Scientist: How can an antibody cover a patch of helices and loops where greasy side chains sit among acidic and polar ones, without burying an unpartnered charge? That is the problem posed by our target, a helix-turn-helix DNA binding domain protein.

The target sequence is: MTAETEASAYGRAYTRLLGELVEELRRSGNLGRPARRVANARIDGMRRGLLAILQADHFMTEDYAASVILTHAGSYCE

The starting antibody Fv is: VH: EVQLVESGGGLVKPGGSLKLSCAASGFTSSLILSSWVRQSPEKRLEWVAEVFDDGDVKYYPDTLTGRFTISRDNAKNTLYLEMTSLRSEDTAMYYCASYRGQRLYWGQGTLVTVSA VL: DIVMTQSPSSLAVSVGEKVTMSCRSSQSLFSSNTQKNDLAWFQQKPGQSPKMLIYWASTRQSGVPDRFTGSGSGTDFTLTISSVQAEDLAVYYCKQHYSNNTFGGGTKLEIK

Co-folded model of the target and the binder:
Amino acid sequence: MTAETEASAYGRAYTRLLGELVEELRRSGNLGRPARRVANARIDGMRRGLLAILQADHFMTEDYAASVILTHAGSYCE
Amino acid sequence: EVQLVESGGGLVKPGGSLKLSCAASGFTSSLILSSWVRQSPEKRLEWVAEVFDDGDVKYYPDTLTGRFTISRDNAKNTLYLEMTSLRSEDTAMYYCASYRGQRLYWGQGTLVTVSA
Amino acid sequence: DIVMTQSPSSLAVSVGEKVTMSCRSSQSLFSSNTQKNDLAWFQQKPGQSPKMLIYWASTRQSGVPDRFTGSGSGTDFTLTISSVQAEDLAVYYCKQHYSNNTFGGGTKLEIK
């Protein structure tokens, strides 16, 4: 697998996982306490996955990557 | 193939302003991290700005906040660095750099000289 | 900011010799999220822009010869060239991306 092919795969993975995070955030707003605990664990896992993609693929600092994710997720909520 | 070409450097007096450009070809601008890195006459390298994707989130070293603004025009596939209140210590070769996957591409640099 | 200290500042060796250079950071560069050290090595040949040789402390960039080896973790990192060639004449920089993207001062490699 070439670097160009891997870059495309990481870009697609980021976009898909961001979409899943946004949908999980929307669903978690309507859940009771037991289901919300599971949703929060999934949200945390998705956020860490997105951070890992940005930090590894683009060599971002963690703080910058977190700001990017927050902004991207906020854009979908509008 | 990926190519990055900087322009806009030159001689400027202290307190002046310059806007640098970096034209990119050979990749799309979506999900691309782009940076400006400068190299002093003493060969020290310093990261001066980063922007990701559509340009909404910009990242600067604490020591340069307020004087430099990074931006990008994704329709033109062009990265910019607007520099204001220039000082003699800003004299450097300014490179643009962009990641495509885990590979970092650099331009040839554009020289900025700040001198009275 | 994380301070990156490289040593030696310069050295000269003959073709075929082994070279080792050091990069130290003022705090750990290990990211628990990626399980990688946020450290890269760059090569800048005379008259050229820098290029990345090694990332994550020890992973060679595509196209980089096997004679280049990165090692270390946490705060102490090493770049080794097992058998120096004439085209390796360059300044070598380390850079961290754990916080605020700082470079070391460089190690200038000269060929006798």

Colleague: The structures and binding effects we discuss are all computed, and none is measured. Numbering runs sequentially along each chain. HC and LC mark the antibody's heavy and light chains, and residues without a prefix belong to the target.

Scientist: The starting design is the current lead. What does HC R100V + LC Y55S + LC H97K do? HC Arg100 forms a salt bridge with Glu4, while LC Tyr55 and LC His97 lie against Phe59, the histidine also hydrogen bonding to its backbone.

Colleague: Predicted affinity falls, and no reliable pose emerges. Losing a charge pair and two rings around Phe59 could explain it, but their effects can't be separated.

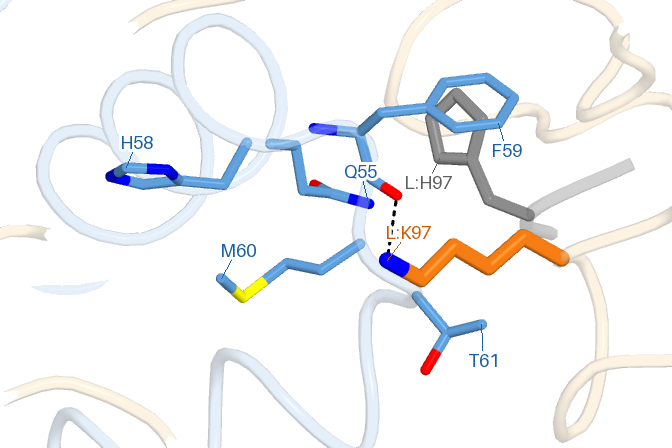
LC H97K is shown near Phe59 and Met60, with the old side chain gray, the new one orange and target residues blue. Dashes in these pictures mark polar contacts in a single prediction; the text counts only contacts that most of the models share.

Scientist: And HC Y99F + LC N33L? HC Tyr99, in CDR-H3, touches His58 and Phe59, and LC Asn33, in CDR-L1, hydrogen bonds to Gln55.

Colleague: The pair is computed to be strongly unfavorable, leaving the binding mode uncertain. Both substitutions remove polar groups, and leucine's side chain cannot hydrogen bond to Gln55, which may matter.

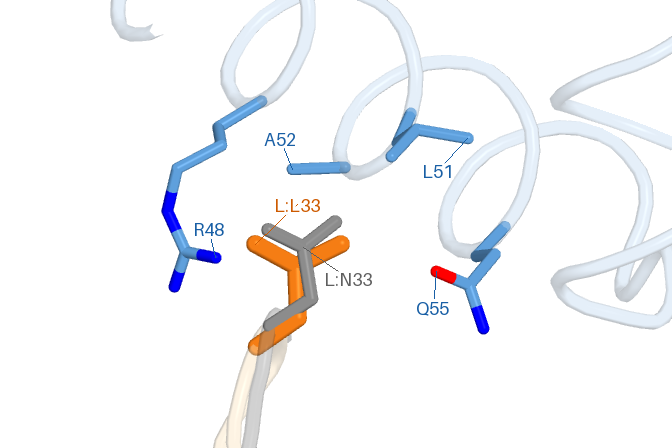
LC N33L is shown with Arg48, Leu51, Ala52 and Gln55.

Scientist: What about HC F52I + LC T34Y + LC Y98N? HC Phe52, in CDR-H2, contacts Leu54, His58, Met60, Tyr64, Val68 and His72. LC Thr34 meets Gln55, and LC Tyr98 grazes Thr61 and Glu62.

Colleague: That variant is much less likely to bind, by the model, and has no dependable placement. Isoleucine may fill the largely hydrophobic hollow less well than a flat ring.

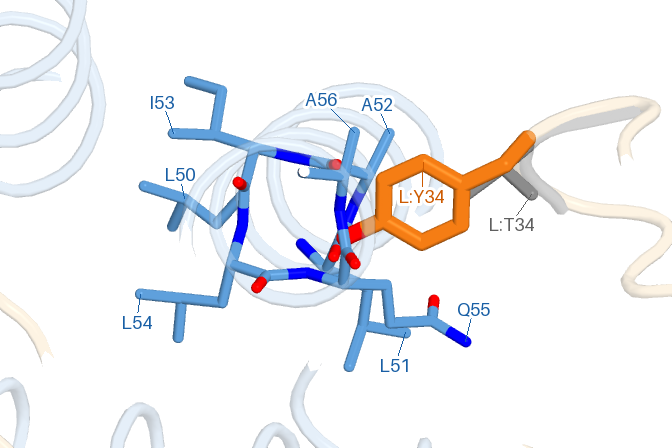
LC T34Y is overlaid on the earlier pose near Ala52, Gln55 and Ala56.

Scientist: Next is LC S31G + LC Y98P + LC S99Y + LC N100S. LC Ser31 brushes Gln55, and the others, in CDR-L3, skim Thr61, with LC Tyr98 also near Glu62.

Colleague: Predicted affinity falls sharply, with no clear pose. Such faint contacts don't explain it, though glycine and proline might alter the loops' shapes.

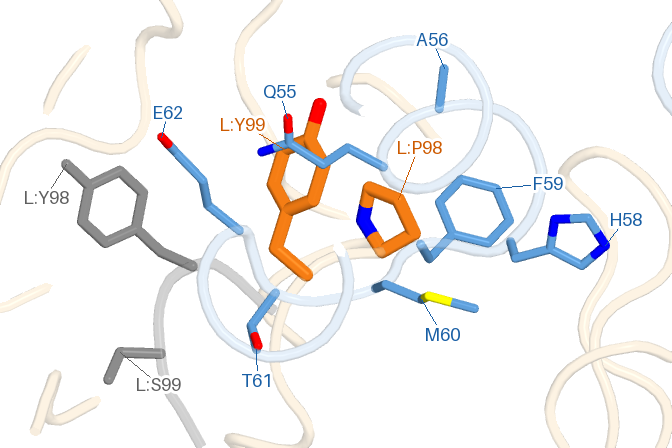
LC S99Y + LC Y98P is overlaid on the earlier pose near Thr61 and Glu62.

Scientist: How does HC L31F + HC L33W + HC Y59R + LC W56D fare? In CDR-H1, HC Leu31 touches Gly11 and Tyr14, and HC Leu33 touches His58, Met60 and Tyr64. HC Tyr59 meets Thr61 and Tyr64, and LC Trp56 covers Ala56 and Phe59.

Colleague: Predicted affinity is about level, so the current lead stays. HC Phe31 adds Tyr10 and Leu54, HC Trp33 lies on Phe59 and Met60, HC Arg59 pairs with Asp63, and LC Asp56 hydrogen bonds to His58. Losses may offset these gains: HC Phe52 leaves His58, and HC Gln102 leaves Asp57 and Phe59.

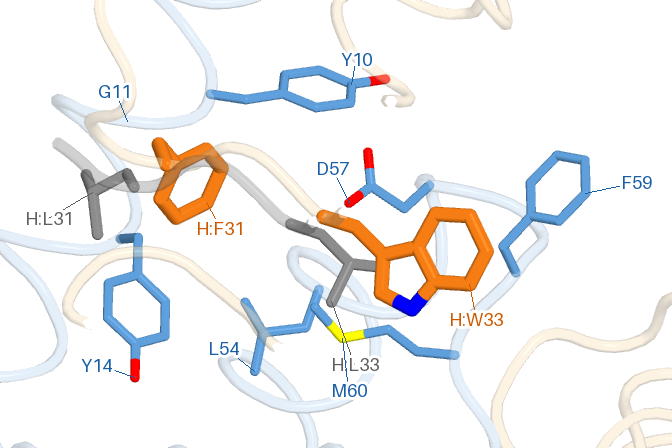
HC L31F + HC L33W is shown with Tyr10, Tyr14, Leu54, Phe59 and Met60.

Scientist: Take HC L33E + HC F52Y, where both original residues contact His58, Met60 and Tyr64.

Colleague: It is computed to be highly unfavorable, and the pose is unresolved. Placing a carboxylate and a hydroxyl against this greasy surface probably costs them water without supplying good partners.

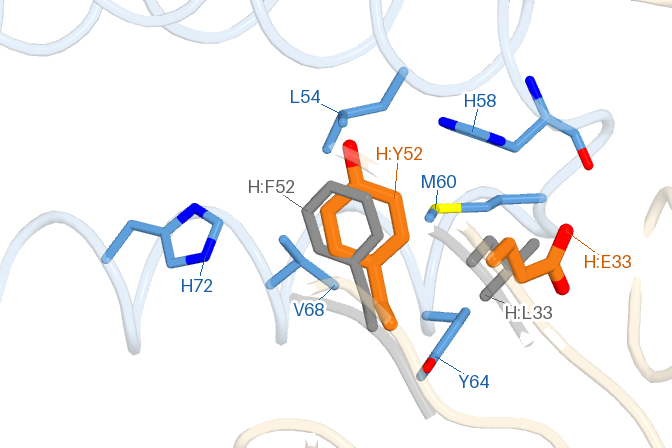
HC F52Y + HC L33E is shown with Leu54, His58, Met60 and Tyr64.

Scientist: And HC E50L + HC F52M + HC Y59K, all in CDR-H2? HC Glu50 just reaches Tyr64, which the other two also contact.

Colleague: The design is less likely to bind, by the model, and isn't placed with confidence. Methionine is hydrophobic but flexible, so it may be a poor stand-in for the ring.

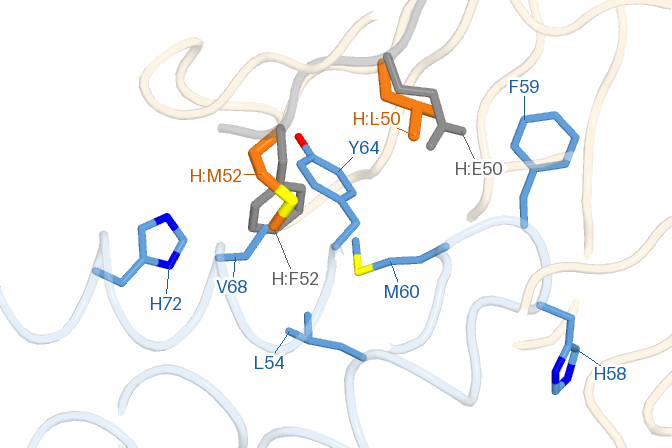
HC F52M + HC E50L is shown with His58, Met60, Tyr64 and Val68.

Scientist: What of HC R100N + LC Y55I, at the Glu4 salt bridge and the framework contact with Phe59?

Colleague: Predicted affinity falls steeply, without a settled pose. Asparagine is short and neutral, and isoleucine has no aromatic face, so either could be responsible.

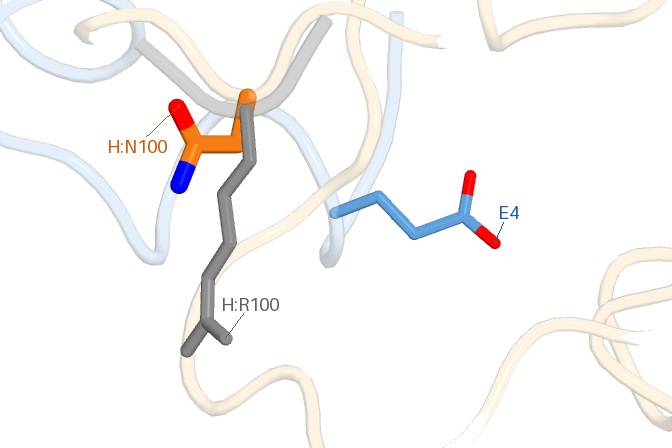
HC R100N is shown with Glu4.

Scientist: Consider HC F52L + HC Y59P + HC Q102L + LC Y55H. The first two sites contact Tyr64, HC Gln102 touches Asp57 and Phe59, and LC Tyr55 also touches Phe59.

Colleague: By the model, this is far less likely to bind, and its position is uncertain. Leucine may underfill the space of HC Phe52, but proline could also distort CDR-H2.

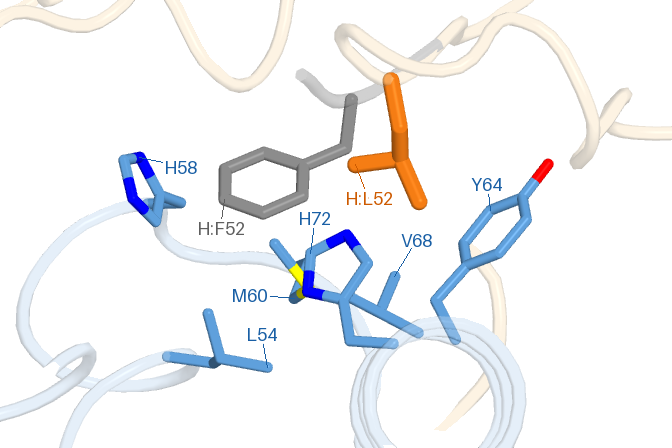
HC F52L is shown with Leu54, Met60, Tyr64 and Val68.

Scientist: And HC F52V + LC S31W? That changes the ring in the hollow and the serine at the edge of Gln55.

Colleague: The combination is computed to be very unfavorable, with no trustworthy pose. Valine probably leaves a cavity. Every replacement of HC Phe52 so far accompanies a loss, though always alongside other substitutions.

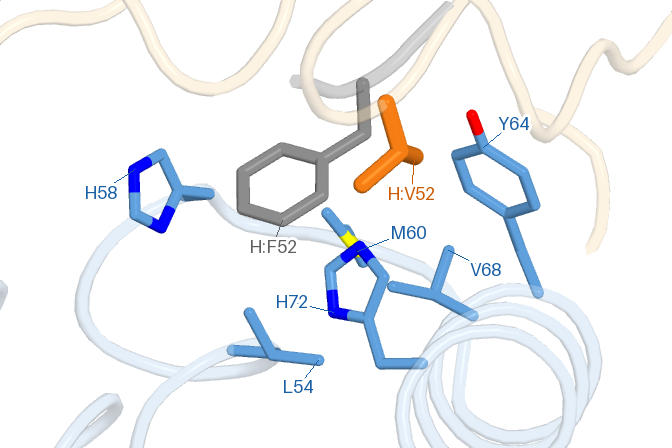
HC F52V is overlaid on the earlier pose among Leu54, Met60, Tyr64 and Val68.

Scientist: What happens with LC S31T + LC Y55F, beside Gln55 and Phe59 respectively?

Colleague: Predicted affinity falls a long way, and the pose is lost. The contacts don't explain why adding a methyl and removing a hydroxyl should cost so much.

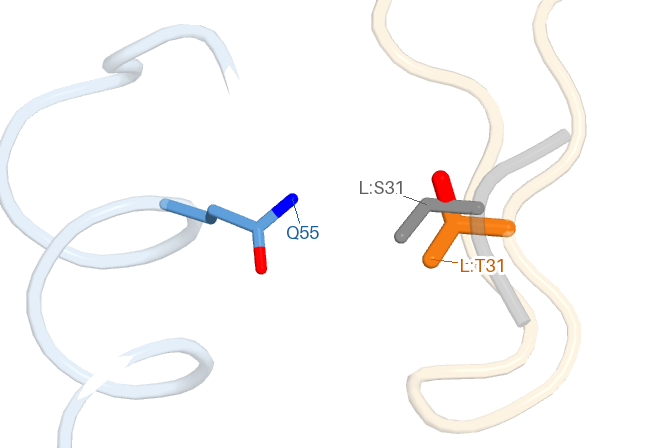
LC S31T is overlaid on the earlier pose beside Gln55.

Scientist: Now HC G101N + LC T34F + LC H97V + LC N101H. HC Gly101 skims Ala7 and Asp57, LC Thr34 touches Gln55, LC His97 holds Phe59, and LC Asn101 brushes Thr61.

Colleague: This is much less likely to bind, by the model, and no firm pose results. Valine gives up the histidine's ring and hydrogen bonding, and phenylalanine may crowd Gln55, but no substitution is isolated.

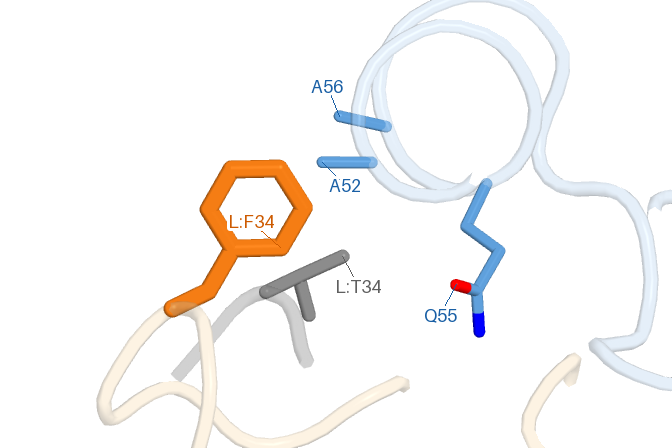
LC T34F is overlaid on the earlier pose near Ala52, Gln55 and Ala56.

Scientist: What about HC S30D + HC L31F + HC D54P? HC Leu31 touches Gly11 and Tyr14 and has a backbone hydrogen bond to His58. The other two make no lasting contact.

Colleague: Predicted affinity rises, and this becomes the current lead. HC Phe31 keeps those interactions and adds packing with Tyr10, Leu54 and His58. HC Pro54 rests on His72 and hydrogen bonds to it through its backbone, while HC Asp30 finds no steady partner. The larger ring plausibly fills more of the surface between helices, and proline may stiffen CDR-H2, though neither can take sole credit.

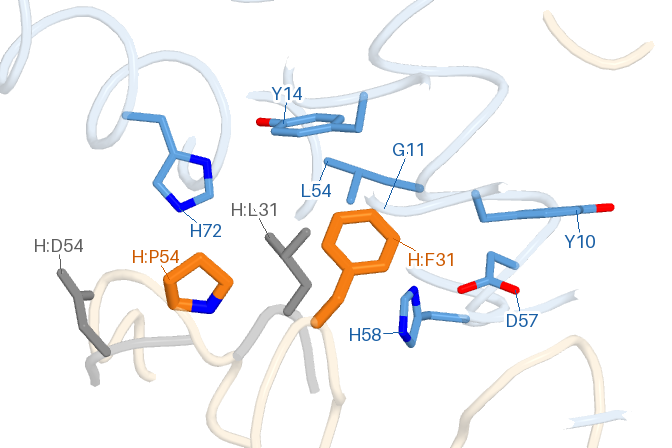
HC L31F + HC D54P is shown with Tyr10, Tyr14, Leu54, His58 and His72.

Scientist: From there, how does HC I32T + HC Y59I + LC Y55Q + LC S99K do? HC Ile32 grazes His58, and LC Ser99 grazes Thr61. HC Tyr59 touches Tyr64 and now hydrogen bonds to Thr61, and LC Tyr55 still meets Phe59.

Colleague: It is computed to be strongly unfavorable, with no convincing pose. LC Tyr55 is a recurring suspect, since serine, isoleucine, histidine, phenylalanine and glutamine there all come with losses.

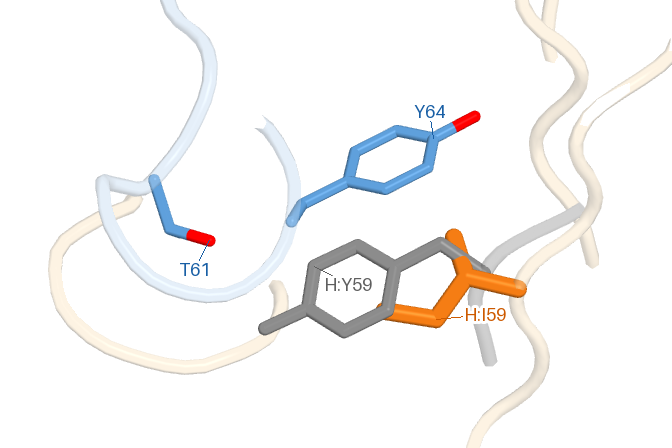
HC Y59I is shown with Thr61 and Tyr64.

Scientist: And HC T28H + HC E50D + HC Y99Q + HC Q102R? HC Thr28 brushes Glu4, HC Glu50 now rests on Tyr64, and HC Tyr99 contacts His58 and Phe59. HC Gln102 hydrogen bonds to Tyr10 and the backbones of Ala56 and Asp57.

Colleague: The variant is more likely to bind, by the model, and takes over as the current lead. HC Arg102 retains those bonds, adds a salt bridge to Glu6 and lies along Ala56, Asp57 and Phe59. HC Gln99 keeps its packing and hydrogen bonds to the Phe59 backbone, a bond LC His97 loses. HC Asp50 stays on Tyr64, and HC His28 has no stable contact. Long polar side chains seem to suit this acidic region with its exposed backbone.

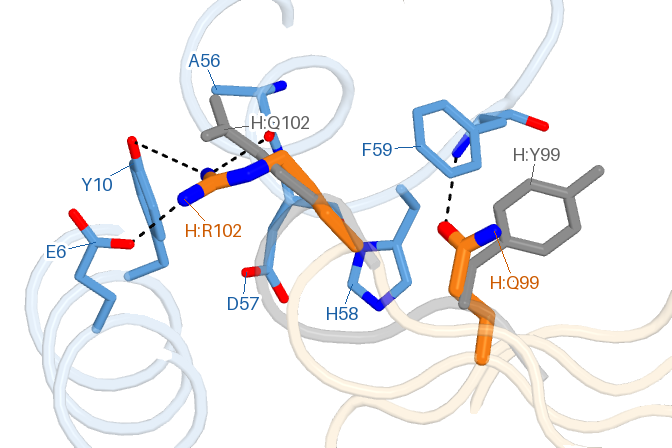
HC Q102R + HC Y99Q is shown with Glu6, Tyr10, Asp57 and Phe59.

Scientist: What does HC Y59T + LC S31Y do? HC Tyr59 contacts Thr61 and Tyr64, and LC Ser31 now just reaches Glu62.

Colleague: Predicted affinity is essentially unchanged, so neither is kept. HC Thr59 retains only Tyr64. LC Tyr31 touches Glu62 and hydrogen bonds to Gln55, but LC Asn33 and LC Thr34 let go of Gln55, suggesting a trade of partners.

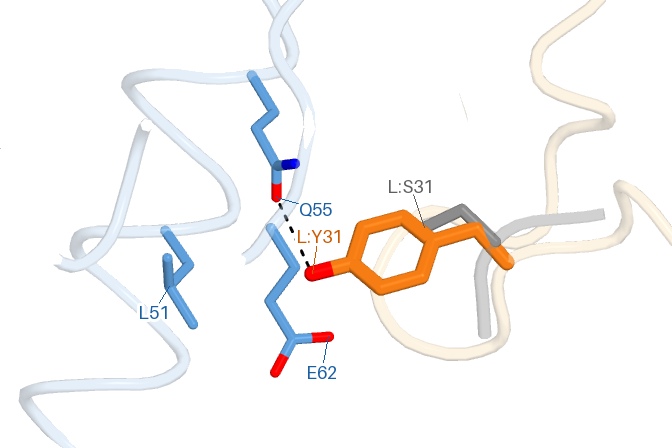
LC S31Y is shown with Leu51, Gln55 and Glu62.

Scientist: And LC S31A + LC H97T + LC S99D? The serines skim Glu62 and Thr61, and LC His97 sits against Phe59 and Met60.

Colleague: Predicted affinity falls heavily, and the pose becomes unreliable. Threonine may be too small to replace the histidine, and aspartate could be repelled by nearby Glu62 and Asp63.

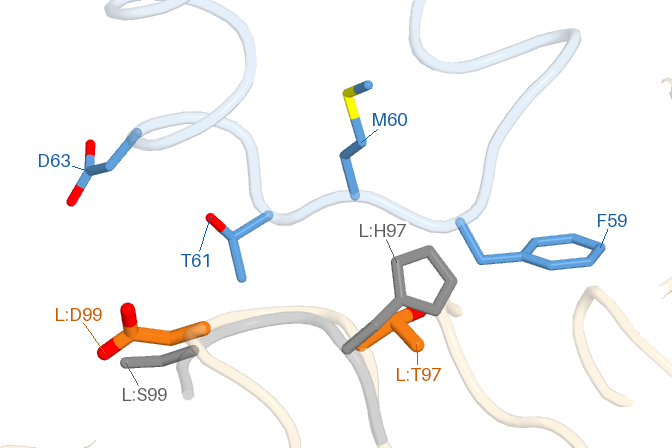
LC H97T + LC S99D is overlaid on the earlier pose near Phe59, Met60, Thr61 and Asp63.

Scientist: What about HC V57I + HC G101N? HC Val57 lies along Tyr64, Ser67, Val68 and Thr71, with a backbone hydrogen bond to Tyr64. HC Gly101 only grazes Ala7 and Asp57.

Colleague: The pair is computed to be favorable and becomes the current lead. HC Ile57 keeps those contacts except Ser67, and HC Asn101 makes a backbone hydrogen bond to Asp57. HC Val2, HC Phe27 and HC His28 now engage Glu4, so the heavy chain may be seating more fully. HC G101N also appears in an earlier unfavorable trial, so its companions or background evidently matter.

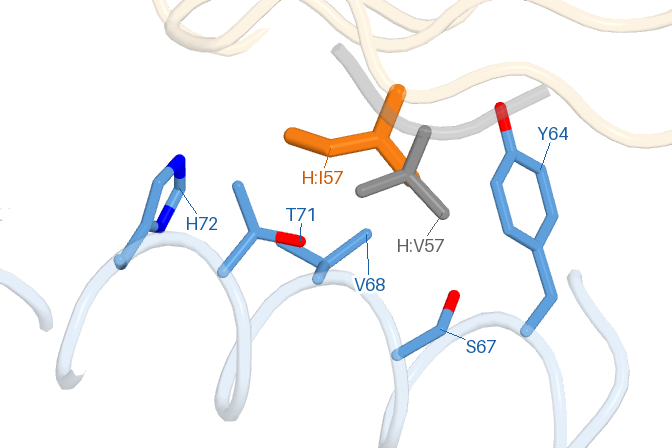
HC V57I is shown with Tyr64, Ser67, Val68 and Thr71.

Scientist: Which design comes out best overall?

Colleague: That last one. It carries HC T28H + HC S30D + HC L31F + HC E50D + HC D54P + HC V57I + HC Y99Q + HC G101N + HC Q102R, with the light chain unchanged. Its predicted affinity is far above the start, though confidence in the interface is only moderate.

Its sequence is: VH: EVQLVESGGGLVKPGGSLKLSCAASGFHSDFILSSWVRQSPEKRLEWVADVFDPGDIKYYPDTLTGRFTISRDNAKNTLYLEMTSLRSEDTAMYYCASQRNRRLYWGQGTLVTVSA VL: DIVMTQSPSSLAVSVGEKVTMSCRSSQSLFSSNTQKNDLAWFQQKPGQSPKMLIYWASTRQSGVPDRFTGSGSGTDFTLTISSVQAEDLAVYYCKQHYSNNTFGGGTKLEIK

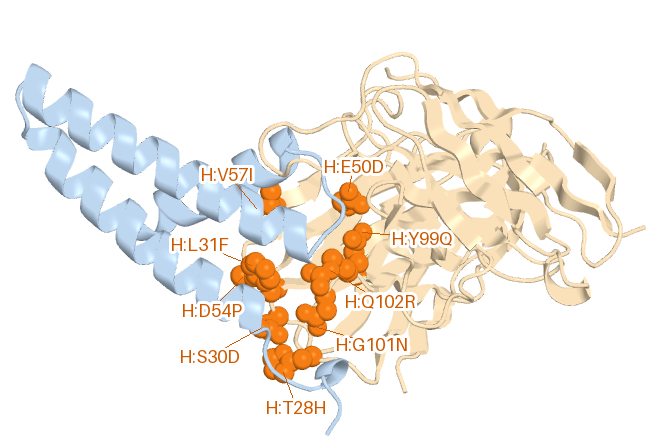
The final complex is shown with the target pale blue, the binder pale orange and substituted side chains as orange spheres.

Scientist: So what does this target want from a binder?

Colleague: The predictions favor hydrophobic contacts on the helices: HC Phe31 against Tyr10 and Tyr14, HC Phe52 among Leu54, His58, Met60 and Val68, and HC Leu33 and HC Ile57 on Tyr64. LC Tyr55 and LC His97 supply rings around Phe59.

They also favor a polar CDR-H3, with HC Gln99, HC Asn101 and HC Arg102 bonding to the backbone from Ala56 to Phe59, and HC Arg100 to that of Glu4 and Glu6. Neither arginine retains its salt bridge in the final model, so hydrogen bonding may count as much as charge. HC Tyr59 appears more tolerant of replacement.

They argue against replacing HC Phe52, HC Arg100, LC Tyr55 or LC His97, putting an acid in place of HC Leu33, or swapping LC Thr34 for a bulky ring. Each warning is an inference from substitutions made in combination.